User: The target is ferredoxin from Halobacteroidaceae.

Target sequence: MNDNSNSSIFTFNVCSGIKRNCPNVILDAEELKHKLKEIITAEDLSSYLIDGHKGRILPHFKFRIGIAGCPNGCSRPQVMDLSLLARIRPKVEGENCISCGKCVDACKETAIKLNDDKIPVVNYERCFLCGDCIKSCPVNSIIGTKQGWSFAIGGKLGRHPQFAIKLSELMSTEKIMDIFPDLIKFYNQQRKGKEKLALVVNRLGIERIREELL

Starting minibinder sequence: DANERILSELRFLYRRQPYAFIPIFEFFAKYSKLSKEVRKEARRLLKKLKKKVGPGRLNRIRF

Backbone model:
């Protein structure tokens, strides 16, 4: 965590998955960080949030962005203002399946069961989109059909800790770049004083915010 | 219900990557004012982790 910039109001907490060759990495969290920093500069997004600060910006006033290259969230995005977790959607092709059950064993969410024909079936309402079943399949009968980021907002620590609340489960990097400036402008327009994004989310409700930004 | 969503998320994080979230479990055990249920669950999860690993190992997995 770097806070040696007195004028910077954005901070990034990014998992080390790419640098450490983590086998769970789905998408490059450092690449996303780089793209967001470019947008912050190009659109002068800091100016919307600084609110007359002179000198050092206190840590609890900073806008915290957490990015992780897989749903495990080692950088702890779930308690940041903006939470971005890479995800991958599995699809069962079936034809090469040997009915070994490795995908069922790999799924910590109990989202996969074998049907009467001994072919795995995914319950997408329970699925965490982590890709463990894809990696566990020895015959490529389960493939990843779509990759993206969960996009959640309003996490915080302090006296009233709160997990970020999902706006979208599987959002493209391009869409994130489109809506991120709008999120910052919306937050600035809706906040009362220097309140954290979590309070804005709690007051307005996630459904209204989803309709406004998405 | 807000309490149910928080409890579900705590249990979810415990299943996926409990060691990375020890500081969050500690926070929710101490500083949550939402309910006694949330504080109790966070403490329960921490107790289970301490039984699985020694104190030295817990200190090394913090980042």
């Amino acid at each position: 965590m770097n806070d040696n910039s007195n004028s910077s109001i954005f901070t990034f907490n990014v998992c080390s998955g790419i640098k450490r060759n983590c086998p769970n990495v789905i998408l490059d969290a450092e690449e996303l960080k780089h793209k967001l920093k470019e947008i912050i500069t190009a659109e002068d997004l800091s100016s919307y949030l600084i609110d007359g600060h002179k000198g050092r910006i206190l840590p609890h006033f900073k806008f915290r962005i957490g990015i992780a290259g897989c749903p495990n969230g080692c950088s702890r995005p779930q308690v940041m203002d903006l939470s971005l977790l890479a995800r991958i959607r599995p699809k069962v092709e079936g034809e090469n399946c040997i009915s070994c059950g490795k995908c069922v064993d790999a799924c910590k969410e109990t989202a996969i069961k074998l049907n009467d024909d001994k072919i795995p079936v995914v319950n997408y309402e329970r699925c965490f989109l982590c890709g463990d079943c894809i990696k566990s399949c020895p015959v490529n009968s389960i493939i990843g059909t779509k990759q993206g980021w969960s996009f959640a907002i309003g996490g915080k620590l302090g006296r009233h800790p709160q997990f970020a609340i999902k706006l979208s489960e599987l959002m493209s990097t391009e869409k994130i770049m489109d809506i991120f400036p709008d999120l910052i402008k919306f937050y600035n327009q809706q906040r009362k004083g220097k309140e954290k994004l979590a309070l804005v989310v709690n007051r307005l409700g996630i459904e209204r915010i989803r309709e406004e930004l998405l | 219900d807000a309490n149910e969503r928080i409890l579900s998320e705590l249990r979810f994080l415990y299943r996926r990557q409990p060691y990375a979230f020890i500081p969050i479990f500690e926070f929710f055990a101490k500083y949550s004012k939402l309910s006694k249920e949330v504080r109790k669950e966070a403490r329960r999860l921490l107790k289970k982790l301490k039984k699985k690993v020694g104190p030295g190992r817990l200190n090394r997995i913090r980042f």

Reply: All structures and binding effects discussed here come from computation, not from laboratory measurement.

User: Binder R16, in the first helix, forms a salt bridge with target D132, hydrogen-bonds to N72, rests on C130 and lies near the like-charged K108. What does R16D do?

Reply: It ranks worse than the starting design, which remains the parent. The variant cannot be placed reliably on the target. Aspartate is probably too short to replace arginine's contacts, and it would bring a negative charge toward D132.

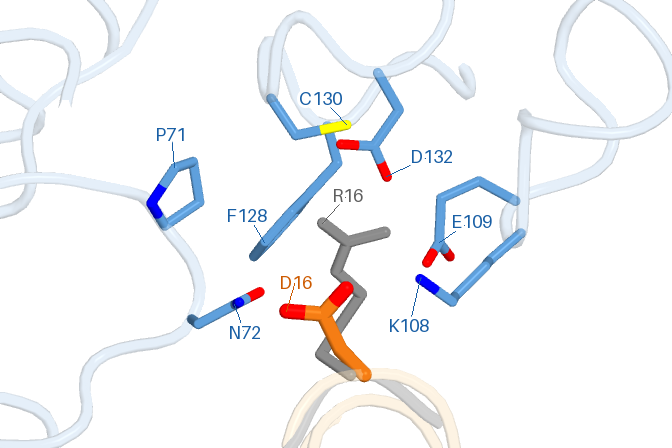
R16D laid onto the parent's pose near target N72, K108 and D132, with the old side chain gray, the new one orange and target residues blue. Only one of the repeated predictions is pictured each time, with dashes for its possible hydrogen bonds; a bond that most other predictions lack is treated as absent in the text.

User: What about R15H/I24F/S32Y? Binder R15 pairs with target E109, I24 sits against R76, V79 and F163, and S32 grazes P161.

Reply: The combination is predicted to impair binding and is dropped. No dependable binding mode emerges. Mostly neutral histidine may give up the salt bridge, or either new aromatic ring may crowd the interface, but the effects cannot be separated.

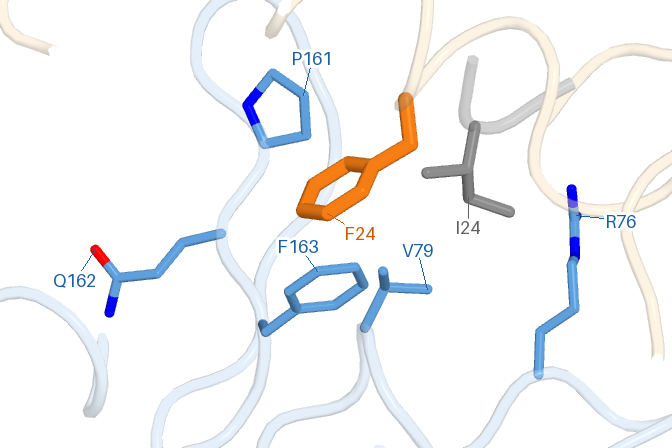
I24F beside target R76, V79 and F163.

User: In the binder, Q17 touches target C74, F28 lies against P161 and F163, and F63 just reaches R76. How does Q17E/F28M/F63M fare?

Reply: Worse than the parent, which stays. Again the arrangement of the complex is uncertain, so contacts offer no explanation. The variant adds a charge and trades two rigid rings for flexible chains, and any of these changes could matter.

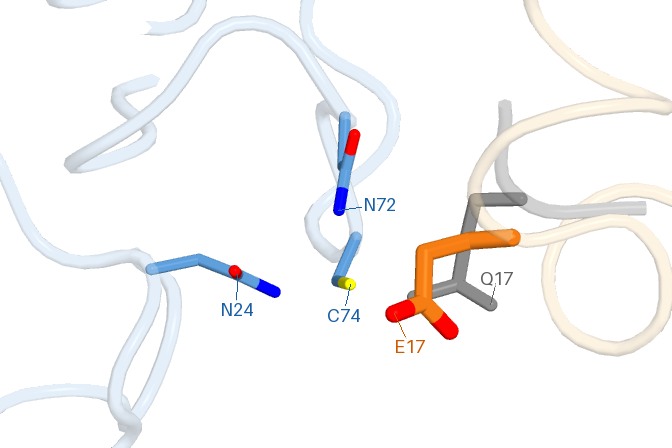
Q17E near target N24, N72 and C74.

User: Binder Y31, in the loop after the second helix, only brushes target R159 and P161. What happens with Y31I?

Reply: It is predicted to be harmless but no improvement, so it is not kept. I31 settles against P161. The tyrosine's ring and hydroxyl seem to contribute little that an aliphatic side chain cannot supply.

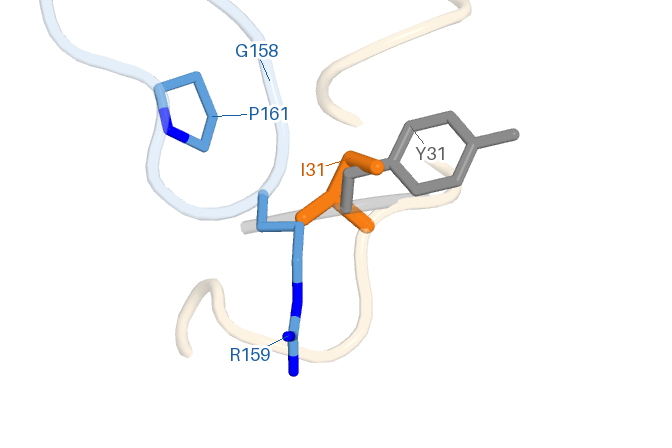
Y31I beside target G158, R159 and P161.

User: And R5Q/F21Q? Binder R5 has marginal contact with target I165, while F21, in the loop after the first helix, leans on G73, R76 and Q78.

Reply: Predicted affinity increases greatly, and this variant becomes the parent. Q5 makes no lasting contact, but Q21 hydrogen-bonds to the backbone of target N72 and G73. Binder A20 takes over from Q17 against C74, and the backbone of binder R62 gains a hydrogen bond to R76. An amide plausibly suits this target loop because it can satisfy exposed backbone groups, as a phenyl ring cannot. Still, neither mutation is tested alone.

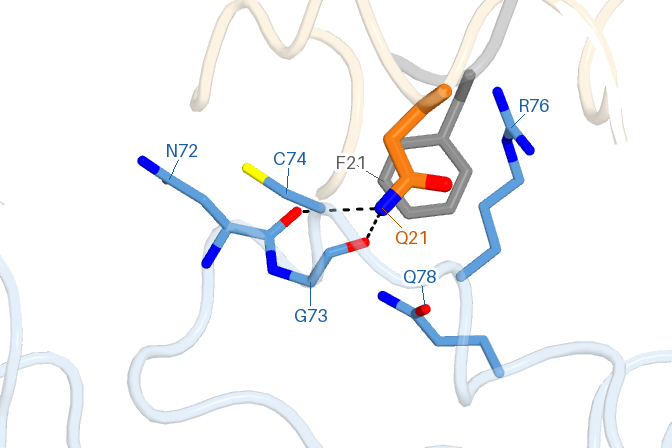
F21Q at the target loop bearing N72, G73, C74, R76 and Q78.

User: In this parent, binder R16 still bonds to target N72 and D132, with K108 nearby. What does R16N do?

Reply: It is computed to be strongly unfavorable, so arginine stays. N16 only skims K108, E109 and F128, and both the salt bridge and the hydrogen bond disappear. Other contacts shift too, with binder F12 leaving E109. Since neutral asparagine and acidic aspartate both rank worse, the site probably needs arginine's reach and positive charge, despite the neighboring lysine.

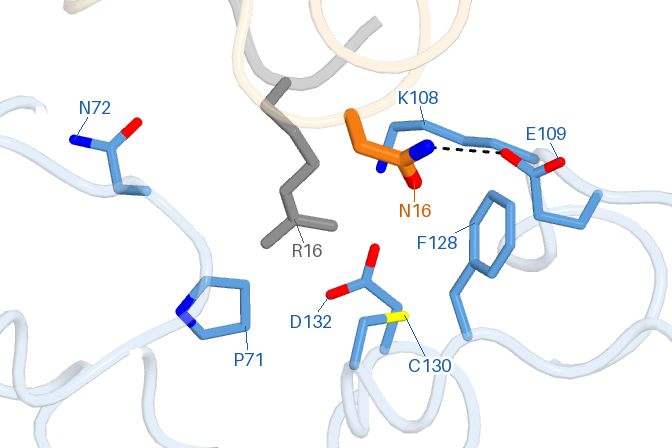
R16N among target N72, K108, E109, F128 and D132.

User: Binder R62, near the C-terminus, hydrogen-bonds through its backbone to target R76. How about R62Q?

Reply: The ranking hardly moves, and the parent is retained. Q62 makes the same bond, and binder F27 picks up P161. A backbone interaction can survive a change of side chain, which likely explains the tolerance.

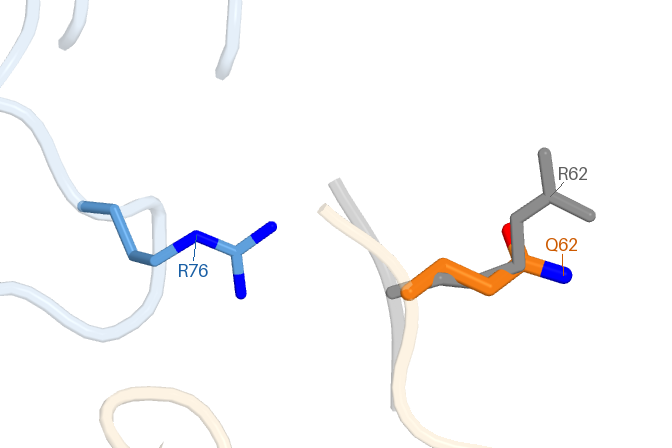
R62Q next to target R76.

User: In the binder's second helix, F27 covers target L157 and G158, and F28 meets P161, Q162 and F163. What comes of F27D/F28I?

Reply: This pair ranks far worse and is discarded. D27 touches only P161, and I28 only F163. Binder E9 gains a salt bridge with target K166, but the contacts of binder A20 with C74 and R62 with R76 are lost. Placing a carboxylate on a largely nonpolar patch may be costly, though the isoleucine could share responsibility.

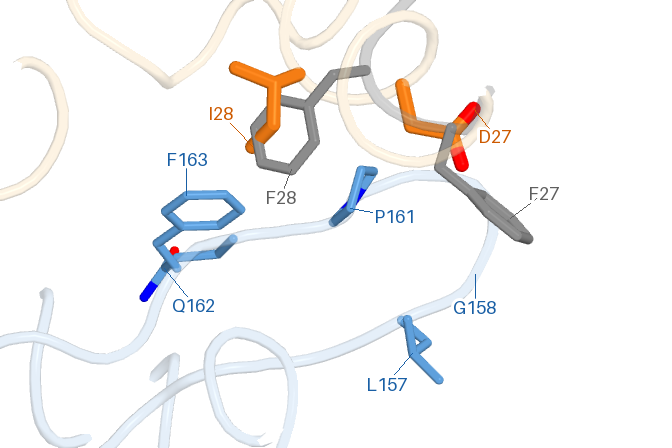
F27D/F28I facing target L157, G158, P161, Q162 and F163.

User: Binder I6 rests on target F163, and binder L34 on P161. What is the effect of I6V/L34F?

Reply: Predicted binding is essentially unchanged, and neither mutation is adopted. V6 still reaches F163, while F34 has no persistent partner. Binder F12 gains P71, and the R62 backbone bond goes. Valine apparently preserves enough nonpolar contact, and the contact at 34 looks dispensable.

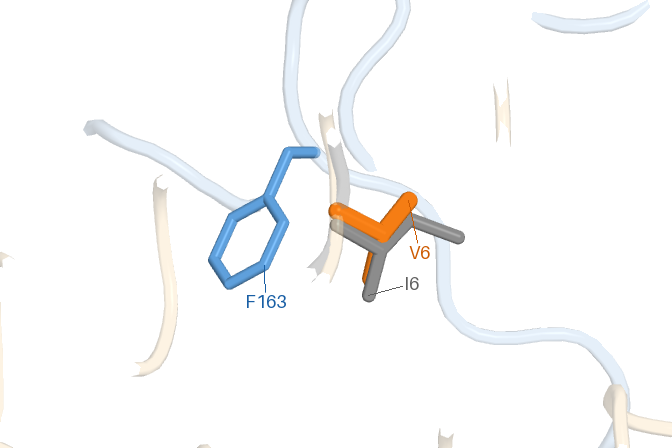
I6V against target F163.

User: Binder Y31 now lies against target G158 and R159. What does Y31A give?

Reply: It is predicted to improve binding and is carried forward. A31 contacts P161 instead. A methyl group may let this loop nestle against the proline without having to accommodate a bulky side chain. That would fit the lack of gain from the larger isoleucine, although that variant had a different parent.

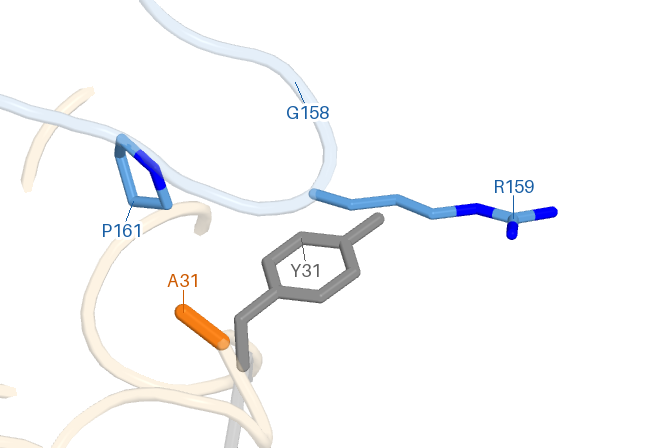
Y31A beside target G158, R159 and P161.

User: How does E9F/R15H/A20D compare? Binder E9 touches target F163, R15 pairs with E109, and A20 sits on C74 while its backbone hydrogen-bonds to R76.

Reply: It ranks much worse, leaving the parent in place. The prediction yields no trustworthy pose. Histidine could weaken the charge pairing, and aspartate could fit poorly in the close approach to C74, but no single mutation can be blamed.

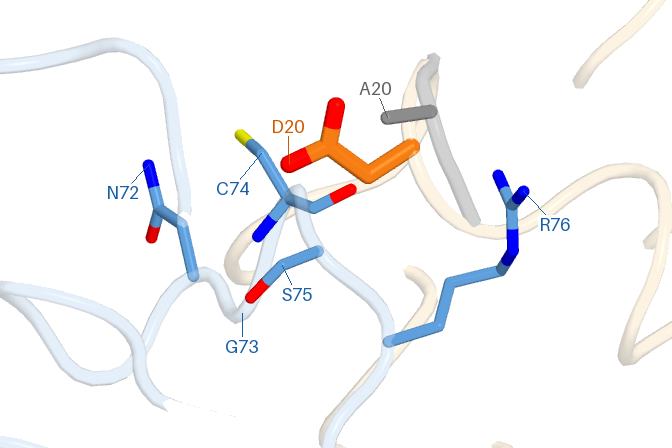
A20D laid onto the parent's pose near target G73, C74, S75 and R76.

User: Binder A29, in the second helix, has no regular contact with the target. What about A29V?

Reply: Predicted affinity decreases, so alanine is kept. V29 makes no regular contact either, leaving the result unexplained by the interface. Beta-branched valine is less suited to helices than alanine and might disturb the binder's own structure.

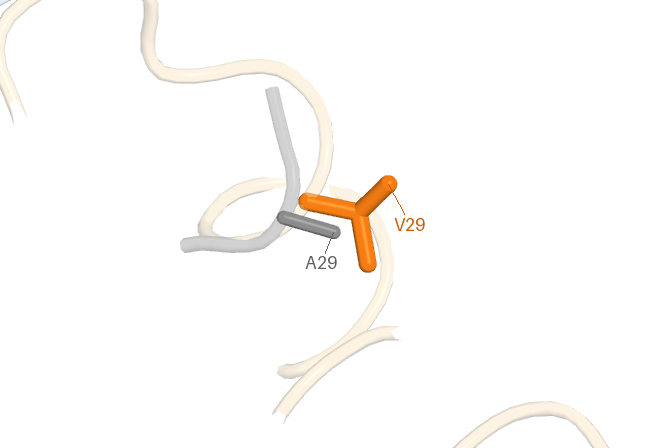
A29V, with no target residue close enough to be drawn.

User: Binder I6 contacts target F163, and R15 has its salt bridge to E109. What happens with I6L/R15H?

Reply: The pair is predicted to be very harmful and is set aside. L6 still contacts F163, whereas H15 lies against K108 with no salt bridge. That loss is the likelier cause, since every variant containing R15H ranks worse, but an effect of leucine's different shape cannot be excluded.

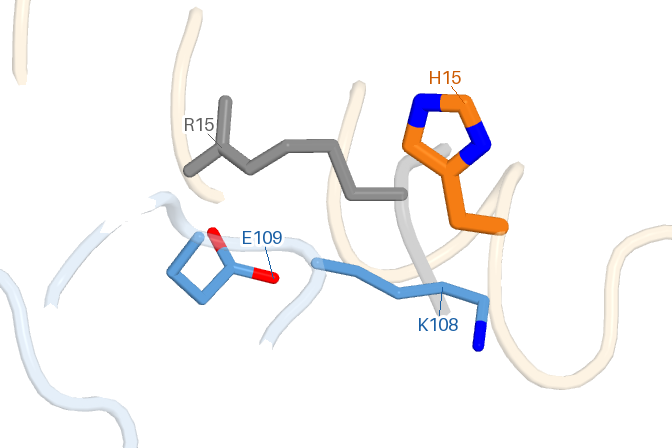
R15H near target K108 and E109.

User: Consider A20S/F27S/F28A. Binder A20 meets target C74 and R76, F27 spans L157, G158 and P161, and F28 touches P161, Q162 and F163.

Reply: The result is computed to be about neutral, and the parent stands. S20 keeps the backbone bond to R76, S27 touches P161 and F163, and A28 touches F163. Binder E9, L10 and L13 lose F163, while Q5 gains contact with K166 and a hydrogen bond to the backbone of A164, and F12 gains C130. These gains may offset the losses. Both rings can evidently go in this combination, suggesting that their removal alone does not explain F27D/F28I.

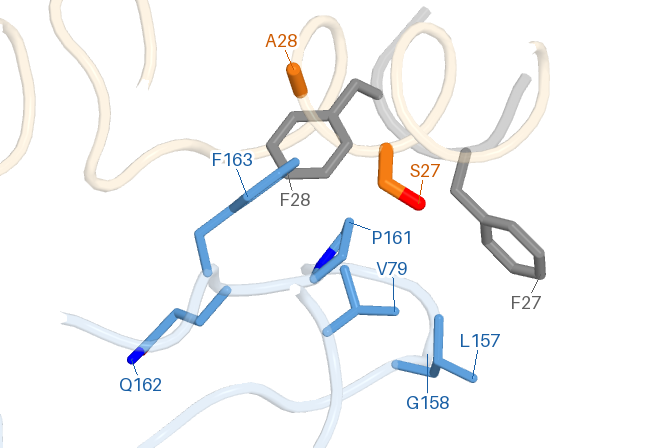
F27S/F28A facing target L157, P161, Q162 and F163.

User: What does R15E/A31K do, given that binder R15 pairs with target E109 and A31 rests on P161?

Reply: Predicted affinity decreases sharply, and the variant is rejected. E15 makes only glancing contact with K108, and binder F12 loses E109. K31 still touches P161, now joined by binder L34. Reversing the charge at 15 probably turns attraction to E109 into repulsion. Lysine may add a penalty by bringing bulk and positive charge near target R159.

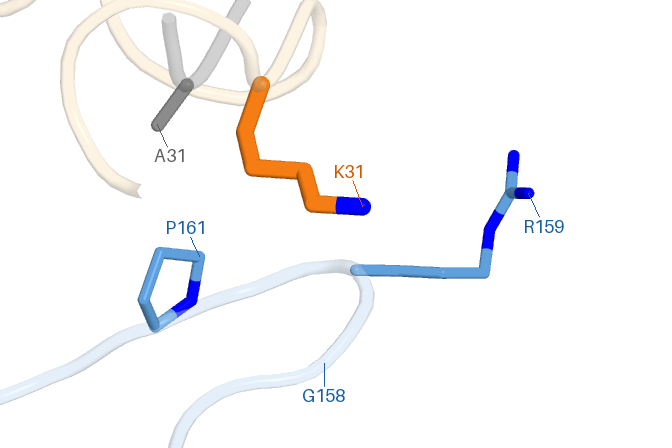
A31K beside target G158, R159 and P161.

User: Binder K33 lies against target H160. How does K33T fare?

Reply: It ranks about level with the parent and is not taken up. T33 keeps the H160 contact, and binder Q21 adds one with R76. Lysine's length and charge appear unnecessary here.

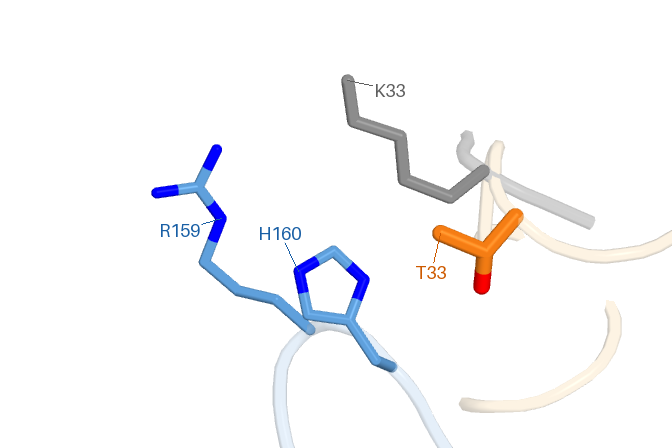
K33T near target R159 and H160.

User: And A20S/F27A/S32G? Binder A20 contacts target C74 and R76, F27 covers L157, G158 and P161, and S32 has no consistent partner.

Reply: This set is computed to be favorable and becomes the parent. S20 preserves both the C74 contact and the backbone bond to R76. A27 still reaches L157 and P161, and G32 stays clear of the target. Binder R16 is also no longer close to the like-charged K108. A smaller residue at 27 and a more flexible loop may let the binder seat better, but the credit belongs to the three together.

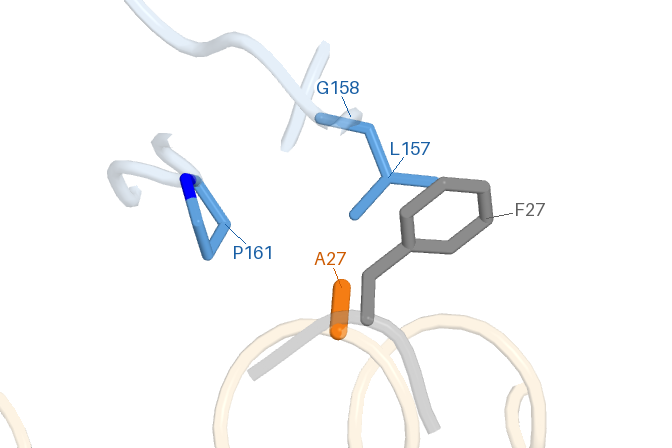
F27A beside target L157, G158 and P161.

User: Binder A27 touches target L157 and P161, and F28 lies on P161, Q162 and F163. What about A27L/F28Y?

Reply: It is predicted to impair binding severely, so the parent is unchanged. L27 keeps the same partners. Y28 retains P161 and F163, loses Q162 and adds a hydrogen bond to the F163 backbone. These contacts do not account for so large a drop. Burying the hydroxyl might cost more than its bond returns, or the two larger side chains might crowd each other.

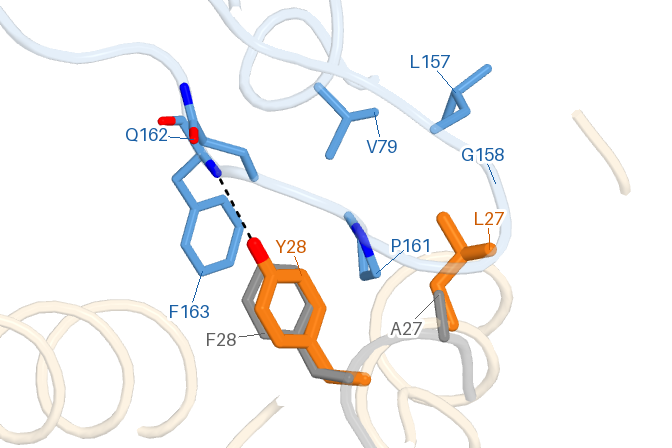
A27L/F28Y facing target L157, P161, Q162 and F163.

User: Which design comes out best overall?

Reply: The one carrying R5Q/A20S/F21Q/F27A/Y31A/S32G. It ranks far better than the start, and its interface is predicted with confidence.

Final sequence: DANEQILSELRFLYRRQPYSQIPIFEAFAKAGKLSKEVRKEARRLLKKLKKKVGPGRLNRIRF

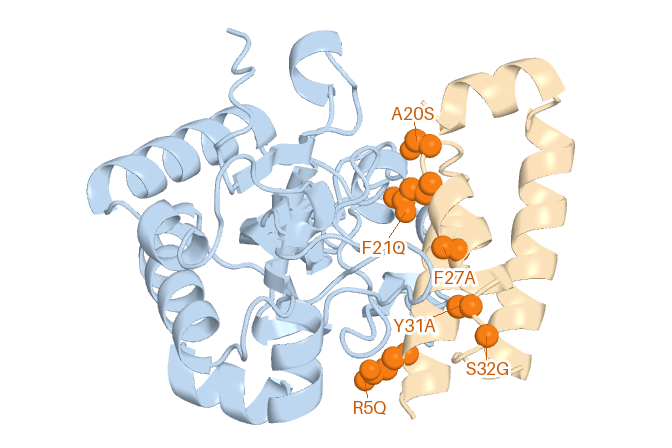
The final complex, with the target pale blue, the binder pale orange and side chains that differ from the start shown as orange spheres.

User: What does this target want from a binder?

Reply: The predictions favor long, positive side chains at binder positions 15 and 16, with R15 pairing with target E109, and R16 with D132 and N72. The evidence is firmest for R16, which is mutated on its own. Beside them, binder F12 lies on P71, E109 and F128.

Target F163 is the center of a mostly nonpolar cluster formed by binder I6, E9, L10, L13, I24 and F28. Along the target loop from N72 to R76, the favored design uses a small residue at 20 and a glutamine at 21 that bonds to the backbone. Near target L157 and P161, it uses alanine at 27 and 31. Positions 33 and 62 each tolerate a neutral polar replacement.

The predictions argue against shortening, neutralizing or reversing the charge of either arginine, and against valine at 29. More tentatively, because these changes come in combinations, they disfavor charges at 20, 27 and 31, an aromatic ring at 24, and leucine at 27 together with tyrosine at 28.